Mutating a minibinder against a cyanobacterial cupin

The target was a cupin type-2 domain-containing protein from Cyanophyceae: MDNGRIFNLEKIARFSEQAATVTPVIETEDSSIAVWAVRPQQVVQPHSHPDGQDTWVMLQGTLTYYLGDGHSQILQEGEVAIAKRNEVHGAINHSQENAIFVSIYSAPSIGYQKESA

The starting design was an 81-residue minibinder: SKLKAEALANIQEIQMSFVHGQITDLEDAKKVFEKSGKFKVIELIETEDEKIISAITKGYKLTMSLDGLSWILEEIEEVKQ

Predicted complex (target, then binder):
Amino acid sequence: MDNGRIFNLEKIARFSEQAATVTPVIETEDSSIAVWAVRPQQVVQPHSHPDGQDTWVMLQGTLTYYLGDGHSQILQEGEVAIAKRNEVHGAINHSQENAIFVSIYSAPSIGYQKESA
Amino acid sequence: SKLKAEALANIQEIQMSFVHGQITDLEDAKKVFEKSGKFKVIELIETEDEKIISAITKGYKLTMSLDGLSWILEEIEEVKQ
């Protein structure tokens, strides 16, 4: 039975042949959670959030995490990356393996501002 | 191509808008697509089992279920005059 408190991210995550895919997990009055599935060469577009922080927890695989201003760093399974309010971030999967991460948003909605690459 | 890459970026922007909003009916979904400025909505379909929105961006047709769990992106055939 779905009790609205415990979620299986592997069952929720959905890969696409065409693009990295974000799937909502849960929204509460305090926060929201979504899971991302990223195949090799797929991109999480550079963007920022004007109304809150986006915390990524890397669950499977490896991503090249974009920190803004032309800088990137490898994000590996078990690591956490944060984008504070208005910090530009994104990712690309340069590896040959699928990647999954969970986004934890610091409010039910934190906004979205697309960044030109 | 670059049109496809642009279409995928536009789709991801919409998906993020859905993630950050509680979109429960097709008129709200249509407003989100239109507010983005990146899509032309062409069809809203509601049955007992499904709510589906179709829209065009950058020469591609996106068909998406309202819950965001299923979507298809198709290249549009050559323009008919």
């Amino acid at each position: 039975m779905d009790n609205g408190r415990i979620f299986n991210l592997e069952k929720i995550a959905r890969f696409s042949e065409q693009a990295a895919t974000v799937t909502p997990v849960i929204e509460t009055e305090d926060s929201s959670i979504a899971v991302w599935a990223v195949r090799p060469q797929q991109v999480v577009q550079p963007h920022s959030h004007p109304d809150g922080q986006d915390t990524w927890v890397m669950l499977q695989g490896t991503l090249t995490y974009y920190l803004g201003d032309g800088h990137s760093q490898i994000l590996q399974e078990g690591e956490v990356a944060i984008a504070k309010r208005n910090e530009v971030h994104g990712a690309i999967n340069h590896s040959q393996e699928n990647a999954i991460f969970v986004s934890i948003y610091s409010a039910p909605s934190i906004g979205y501002q697309k960044e030109s690459a | 191509s670059k049109l496809k890459a642009e279409a995928l970026a536009n789709i991801q922007e919409i998906q993020m808008s859905f993630v950050h909003g509680q979109i429960t009916d097709l008129e709200d979904a249509k407003k989100v697509f239109e507010k983005s400025g990146k899509f032309k909505v062409i069809e809203l379909i509601e049955t007992e089992d499904e709510k589906i929105i179709s829209a065009i961006t950058k020469g591609y047709k996106l068909t998406m279920s309202l819950d965001g769990l299923s979507w298809i992106l198709e290249e549009i055939e050559e323009v008919k005059q």

The site covered target strands carrying T21 to E27, W36, V43, V44 and Y105, along with loops around R14 to A20 and P108 to K114. All structures and outcomes here were computed, and none was measured. Each variant was made from the baseline, meaning the best design up to that point, and compared with it. Mutations always refer to the binder.

The first variant, M16I/K38W/L69E, gave a large predicted gain and became the baseline. The start had no reliable placement on the target, but now binder I16, in the first helix, lay against target W36 and Y112, and binder loop residue W38 rested on target K114. Binder E69 made no consistent contact. Isoleucine suits aromatic neighbours, and tryptophan can cover a lysine's hydrocarbon stem, though neither mutation was tested alone.

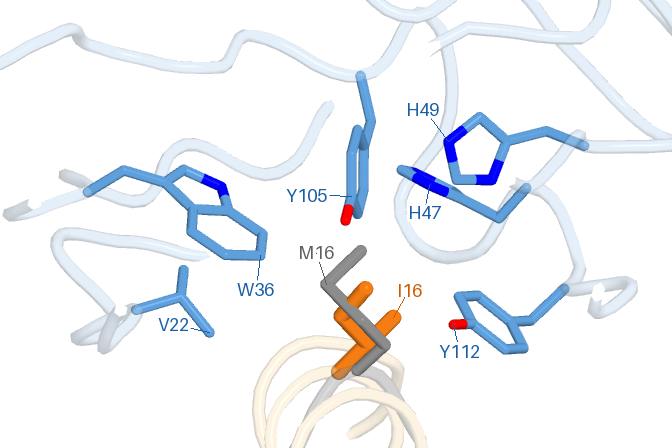
M16I near target W36 and Y112, with the old side chain gray, the new one orange and target residues blue. These views use one predicted model apiece and draw its polar contacts as dashes; the text follows the consensus of the predictions, so the two can differ.

I16M/H20R came out far behind in the prediction. Methionine still reached target W36 and Y112. Further along the helix, however, histidine had nestled against target Y105 and S109 to G111, whereas arginine only grazed target E27 and P108. That lost packing was a plausible cause.

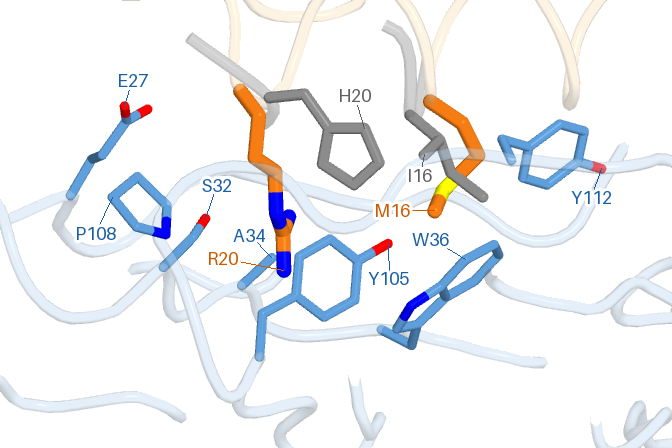
H20R and I16M with target E27, W36, Y105, P108 and Y112.

With I16Q/E69R, predicted binding improved, and this became the baseline. In a shifted pose, binder Q16 stayed against target Y112 and traded packing on W36 for a hydrogen bond to Y105. Binder loop position 69, previously unengaged, now lay along target I12, T23 and P24 and hydrogen-bonded to the backbone of P24 and V25. Arginine can donate to backbone carbonyls, which glutamate cannot. Binder D67 also gained a salt bridge to target R14, while binder H20 was left just brushing target E27 and P108.

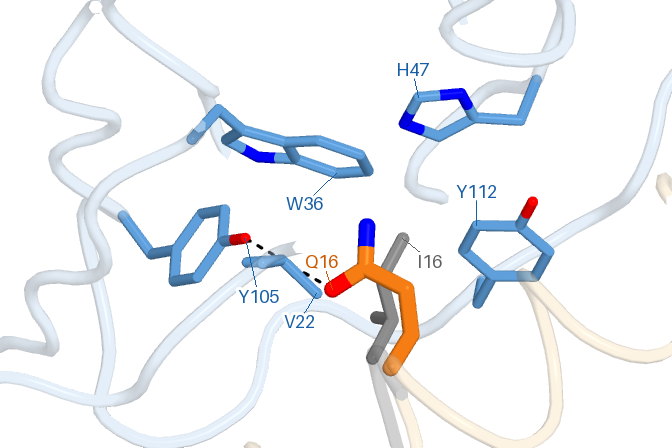
I16Q with target W36, Y105 and Y112.

H20F/L44I/S70T was a predicted loss. The pose moved, and phenylalanine settled against target H49, Y105 and S109 to G111, while binder position 44 stayed out of contact. Binder S70, in the fourth strand, had touched target R14 and hydrogen-bonded to T23, but threonine met only target P24. Binder D67 lost its salt bridge too, so damage in this region may have outweighed the new aromatic packing.

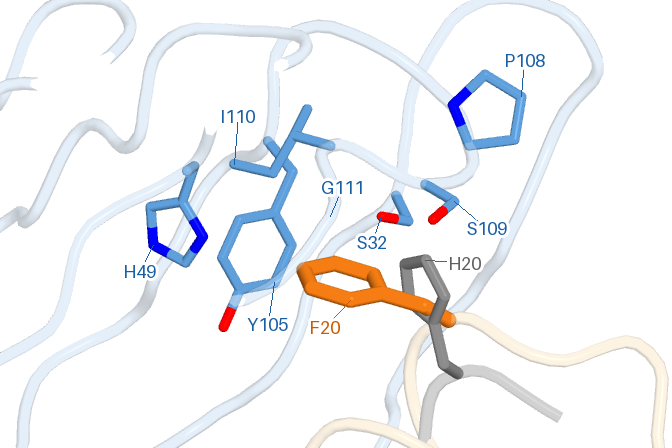
H20F with target H49, Y105 and S109 to G111.

L8Q/Q16F was expected to be a much weaker binder. Helix position 8 remained peripheral. F16 packed against target H49, Y105 and Y112 but could not keep glutamine's hydrogen bond to Y105, and binder R69 lost part of its hold around target P24. More aromatic contact apparently did not make up for those losses.

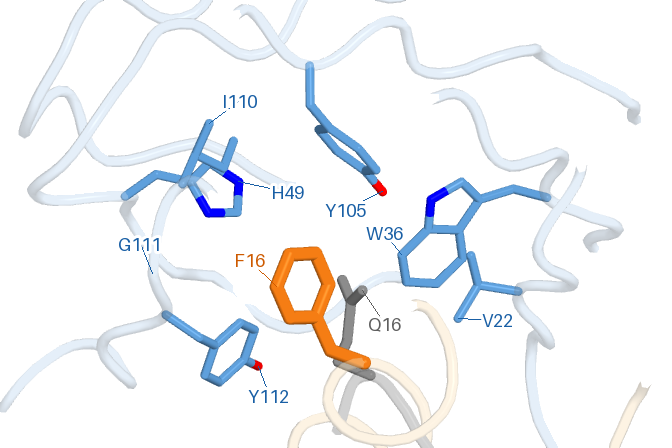
Q16F with target H49, Y105 and Y112.

Predicted binding was reduced for H20F/W38K/S70T. Phenylalanine again found target Y105 and S109 to G111, and threonine again lacked the hydrogen bond to target T23, perhaps because its extra methyl group fitted poorly. Binder W38 had only skimmed target K114 in this baseline, but lysine put a like charge beside it, another possible cost.

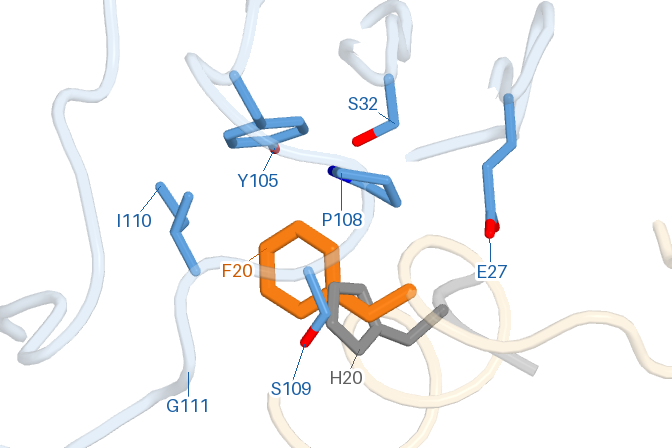
H20F beside target Y105 and P108 to G111.

A9E/H20S/W71H produced a large predicted loss. In the baseline, binder A9 sat against target Q45, while binder H20 and W71 made only glancing contacts, the latter with target T21. The variant could not be placed reliably, so its contacts offered no way to single out a cause.

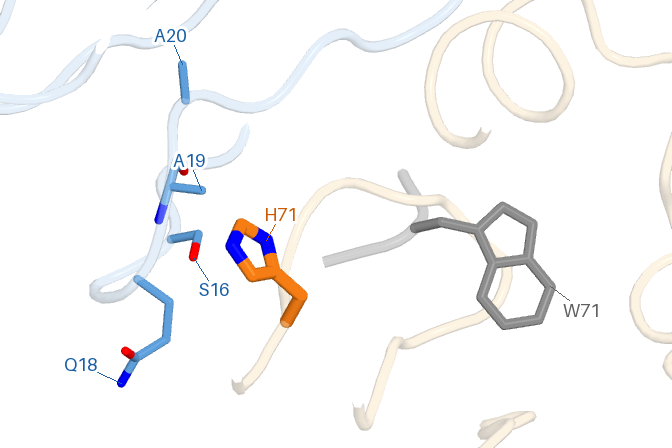
W71H overlaid on the baseline pose, near target S16, Q18, A19 and A20.

E13D/L73D also fell far behind in the prediction. Binder E13, on the helix, had formed a salt bridge with target K114. The shorter aspartate still touched that lysine and hydrogen-bonded to target Y112, but the bridge was gone. On the fourth strand, binder L73 had made a backbone hydrogen bond to target S16 and leaned on Q18, and D73 kept neither in the shifted pose.

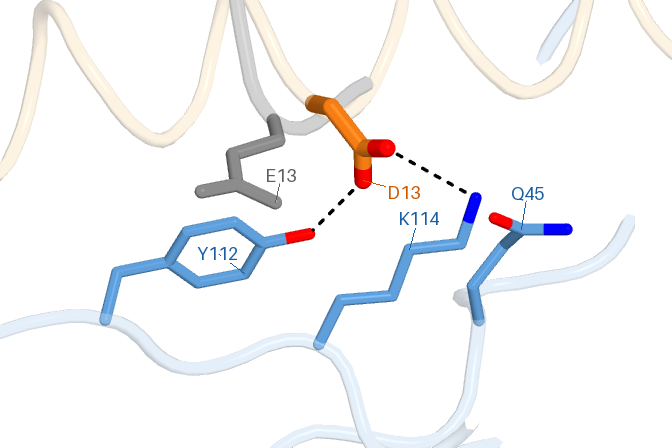
E13D with target Q45, Y112 and K114.

For N10F/Q16I, predicted binding dropped sharply. Binder helix residue N10 had hydrogen-bonded to target K114, while phenylalanine found no lasting partner. Isoleucine returned to target W36 and Y112 at the expense of the bond to Y105, and the pose moved. Both mutations swapped a hydrogen-bonding amide for a hydrophobe, and either could have contributed.

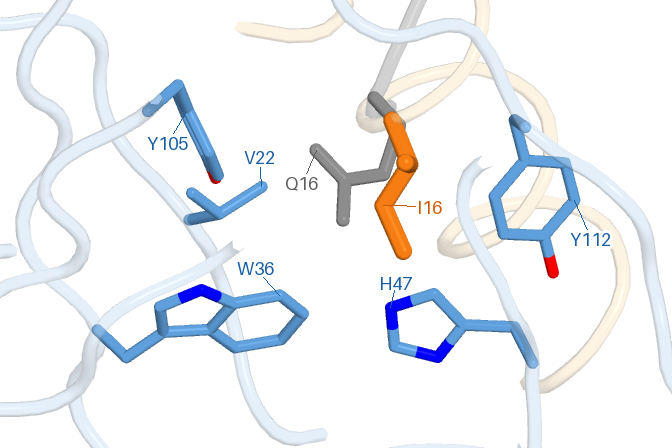
Q16I with target W36, Y105 and Y112.

H20R/R69L was a large predicted loss. As the pose shifted, binder R20 went well beyond histidine's light touch, hydrogen-bonding to target S32 and S103 and packing against A34 and Y105. Binder L69, though, retained only packing on target P24, since a leucine side chain cannot bond to the target backbone. Binder Q15 and D67 lost polar contacts as well, so the new bonds seemingly came at too high a price.

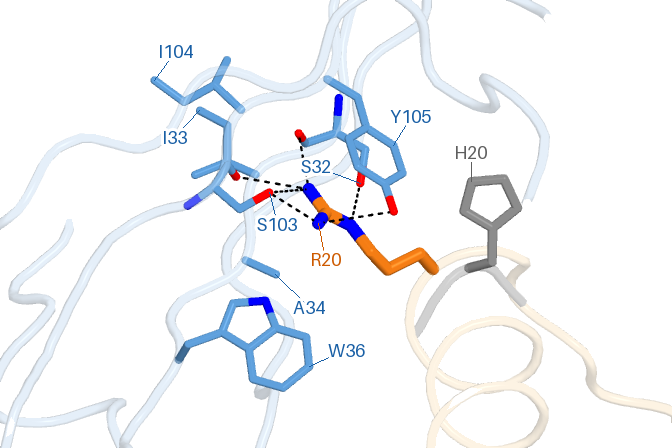
H20R with target S32, A34, S103 and Y105.

Q12N/I72M was expected to bind much more weakly. From the helix, binder Q12 had lain against target W36 and V44 and hydrogen-bonded to the backbone of V43 and Q45. Asparagine, one methylene shorter, reached only target Q45. Methionine at strand position 72 added target F15 and T21 to its neighbours R14 and S16, yet binder E13 and Q15 lost contacts. Glutamine's reach probably mattered here.

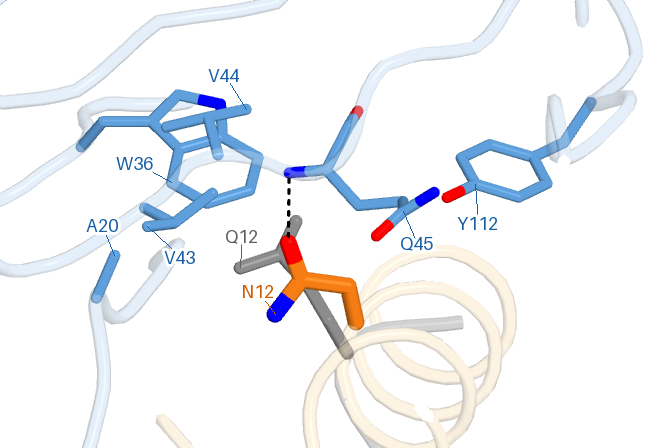
Q12N with target W36, V43, V44 and Q45.

The prediction put Q16M/V19A/S70T far behind the baseline. Methionine lay against target W36, H47 and Y112 without the bond to Y105. Alanine at helix position 19 kept valine's neighbours, target V22 to P24, though with less surface to offer. Threonine had no stable contact in the altered pose, consistent with a preference for serine at position 70.

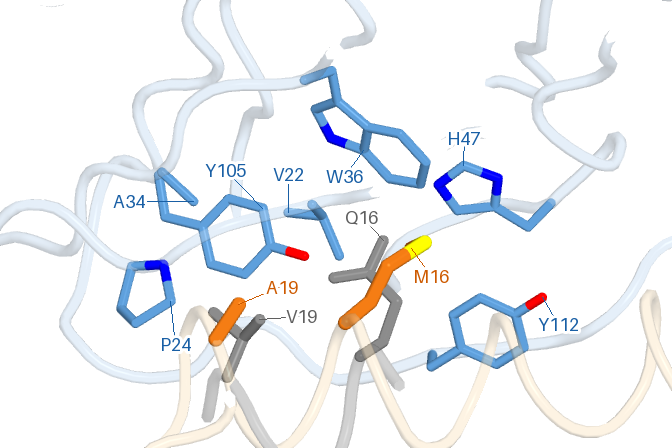
Q16M and V19A with target V22, P24, W36, H47 and Y112.

Q22E/L73Y greatly reduced predicted binding, and no dependable pose emerged. Binder loop residue Q22 had been at the edge of target E27, so glutamate might have brought charge repulsion. Tyrosine might also have been too bulky where leucine met target Q18. Both explanations remained guesses without a pose.

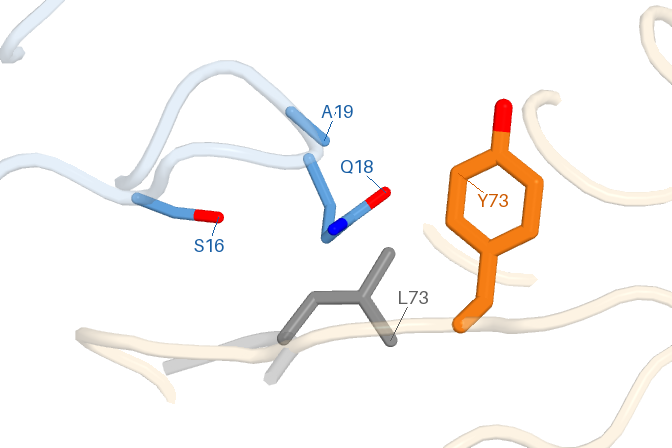
L73Y overlaid on the baseline pose, near target S16, Q18 and A19.

Q15L/I72L led to a large predicted loss. Binder Q15, on the helix, had rested on target T21 and V22 and hydrogen-bonded to the V22 backbone, whereas leucine kept only the T21 contact. Binder L72 held on to target R14 but not S16. Exposed strand backbone offers polar partners, which probably made an amide the better match at position 15.

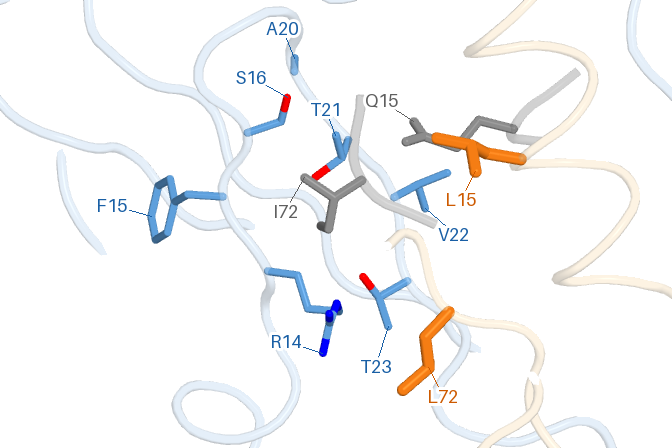
Q15L and I72L with target R14, S16, T21 and V22.

E74R/E75R was expected to be a far weaker binder. Both glutamates, on the fourth strand, had hardly touched target Q18, yet the variant had no trustworthy placement. Direct contacts did not explain this, although reversing both charges could have disturbed the binder's fold or its overall electrostatics.

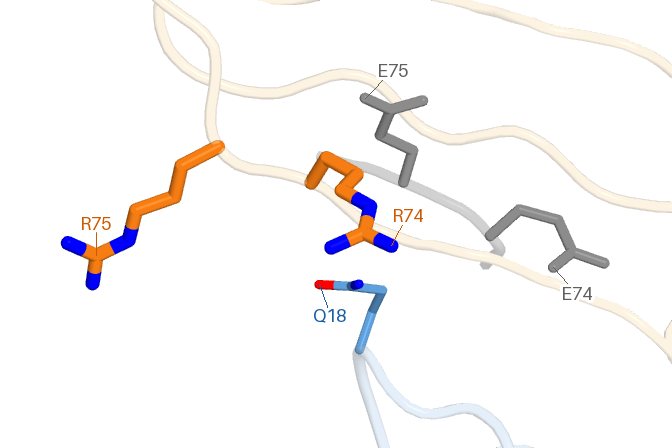
E74R and E75R overlaid on the baseline pose, near target Q18.

A9V/L73N came out behind in the prediction. Valine kept alanine's contact with target Q45. In a shifted pose, the backbone hydrogen bond from binder position 73 moved from target S16 to R14, and its packing moved from target Q18 to T21. Binder Q16 lost its hydrogen bond and D67 its salt bridge, suggesting that the new strand pairing suited the rest of the interface less well.

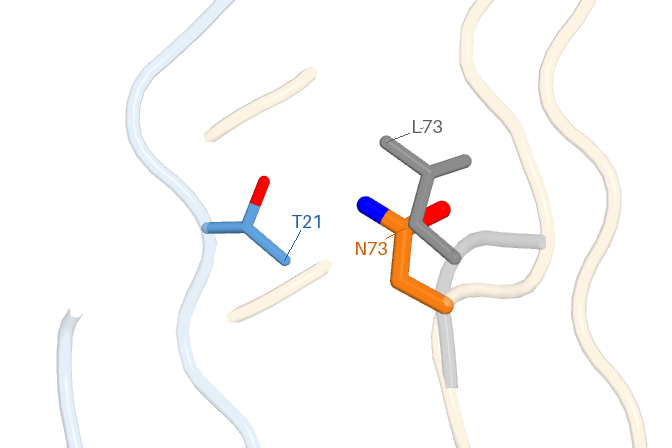
L73N near target T21, with the old binder overlaid on the new pose.

H20F/I45K gave a predicted gain and became the baseline. Where histidine had only grazed target E27 and P108, phenylalanine packed against target Y105 and S109 to G111, a tyrosine and loop surface well suited to a nonpolar ring. Binder Q22 drew closer to target E27, though binder E13 lost its salt bridge. Position 45, on the binder's first strand, had no regular target contact before or after, but an indirect contribution remained possible. Both earlier H20F variants had carried S70T, which may have masked a benefit.

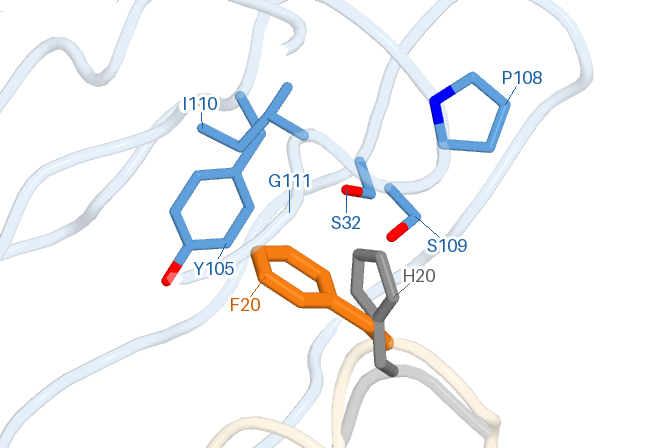
H20F with target S32, Y105 and P108 to G111.

That variant was the best overall, far ahead of the start in the prediction, and carried M16Q/H20F/K38W/I45K/L69R: SKLKAEALANIQEIQQSFVFGQITDLEDAKKVFEKSGWFKVIELKETEDEKIISAITKGYKLTMSLDGRSWILEEIEEVKQ

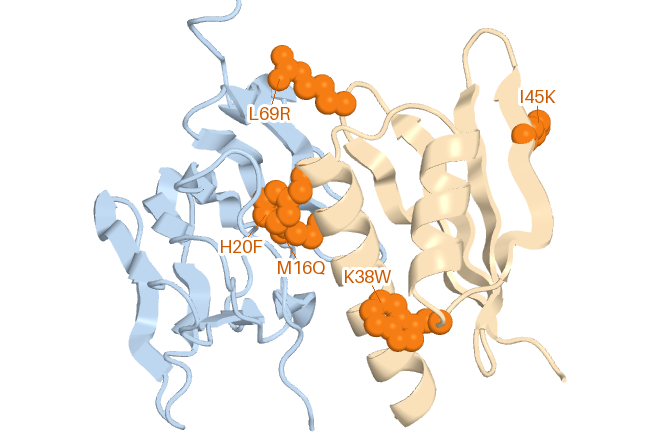
The final complex, with the target pale blue, the binder pale orange and side chains that differ from the start as orange spheres.

Its confidently modelled interface rested on the first helix and on the stretch from D67 to L73. Because mutations always came in groups, the preferences at single positions are inferences. On the helix, the predictions favored glutamine at 12, 15 and 16, long enough to pack and able to hydrogen-bond to the target's V43 and Q45 backbone, V22 backbone and Y105, respectively. They also favored valine at 19 against target V22 and P24, and phenylalanine at 20 against target Y105 and the adjoining loop. Binder N10 and W38 met target K114, binder E13 met target Y112, and a neutral glutamine at 22 bonded to target E27.

In the second region, the predictions favored aspartate at 67 opposite target R14, and arginine at 69, which bonded to the target's P24 and V25 backbone and, in the final model, formed a salt bridge with target D2. A small serine at 70 suited target T23, while isoleucine at 72 and leucine at 73 supplied aliphatic packing around the backbone bond to target S16.

The predictions went against variants that shortened the helix's polar side chains or made its amides hydrophobic, placed like charges near target K114 or E27, put threonine at 70, replaced L73, or reversed the charges at 74 and 75. Extra contacts at one position generally brought no predicted benefit when the binder's network around D67, R69 and S70 was loosened along the way.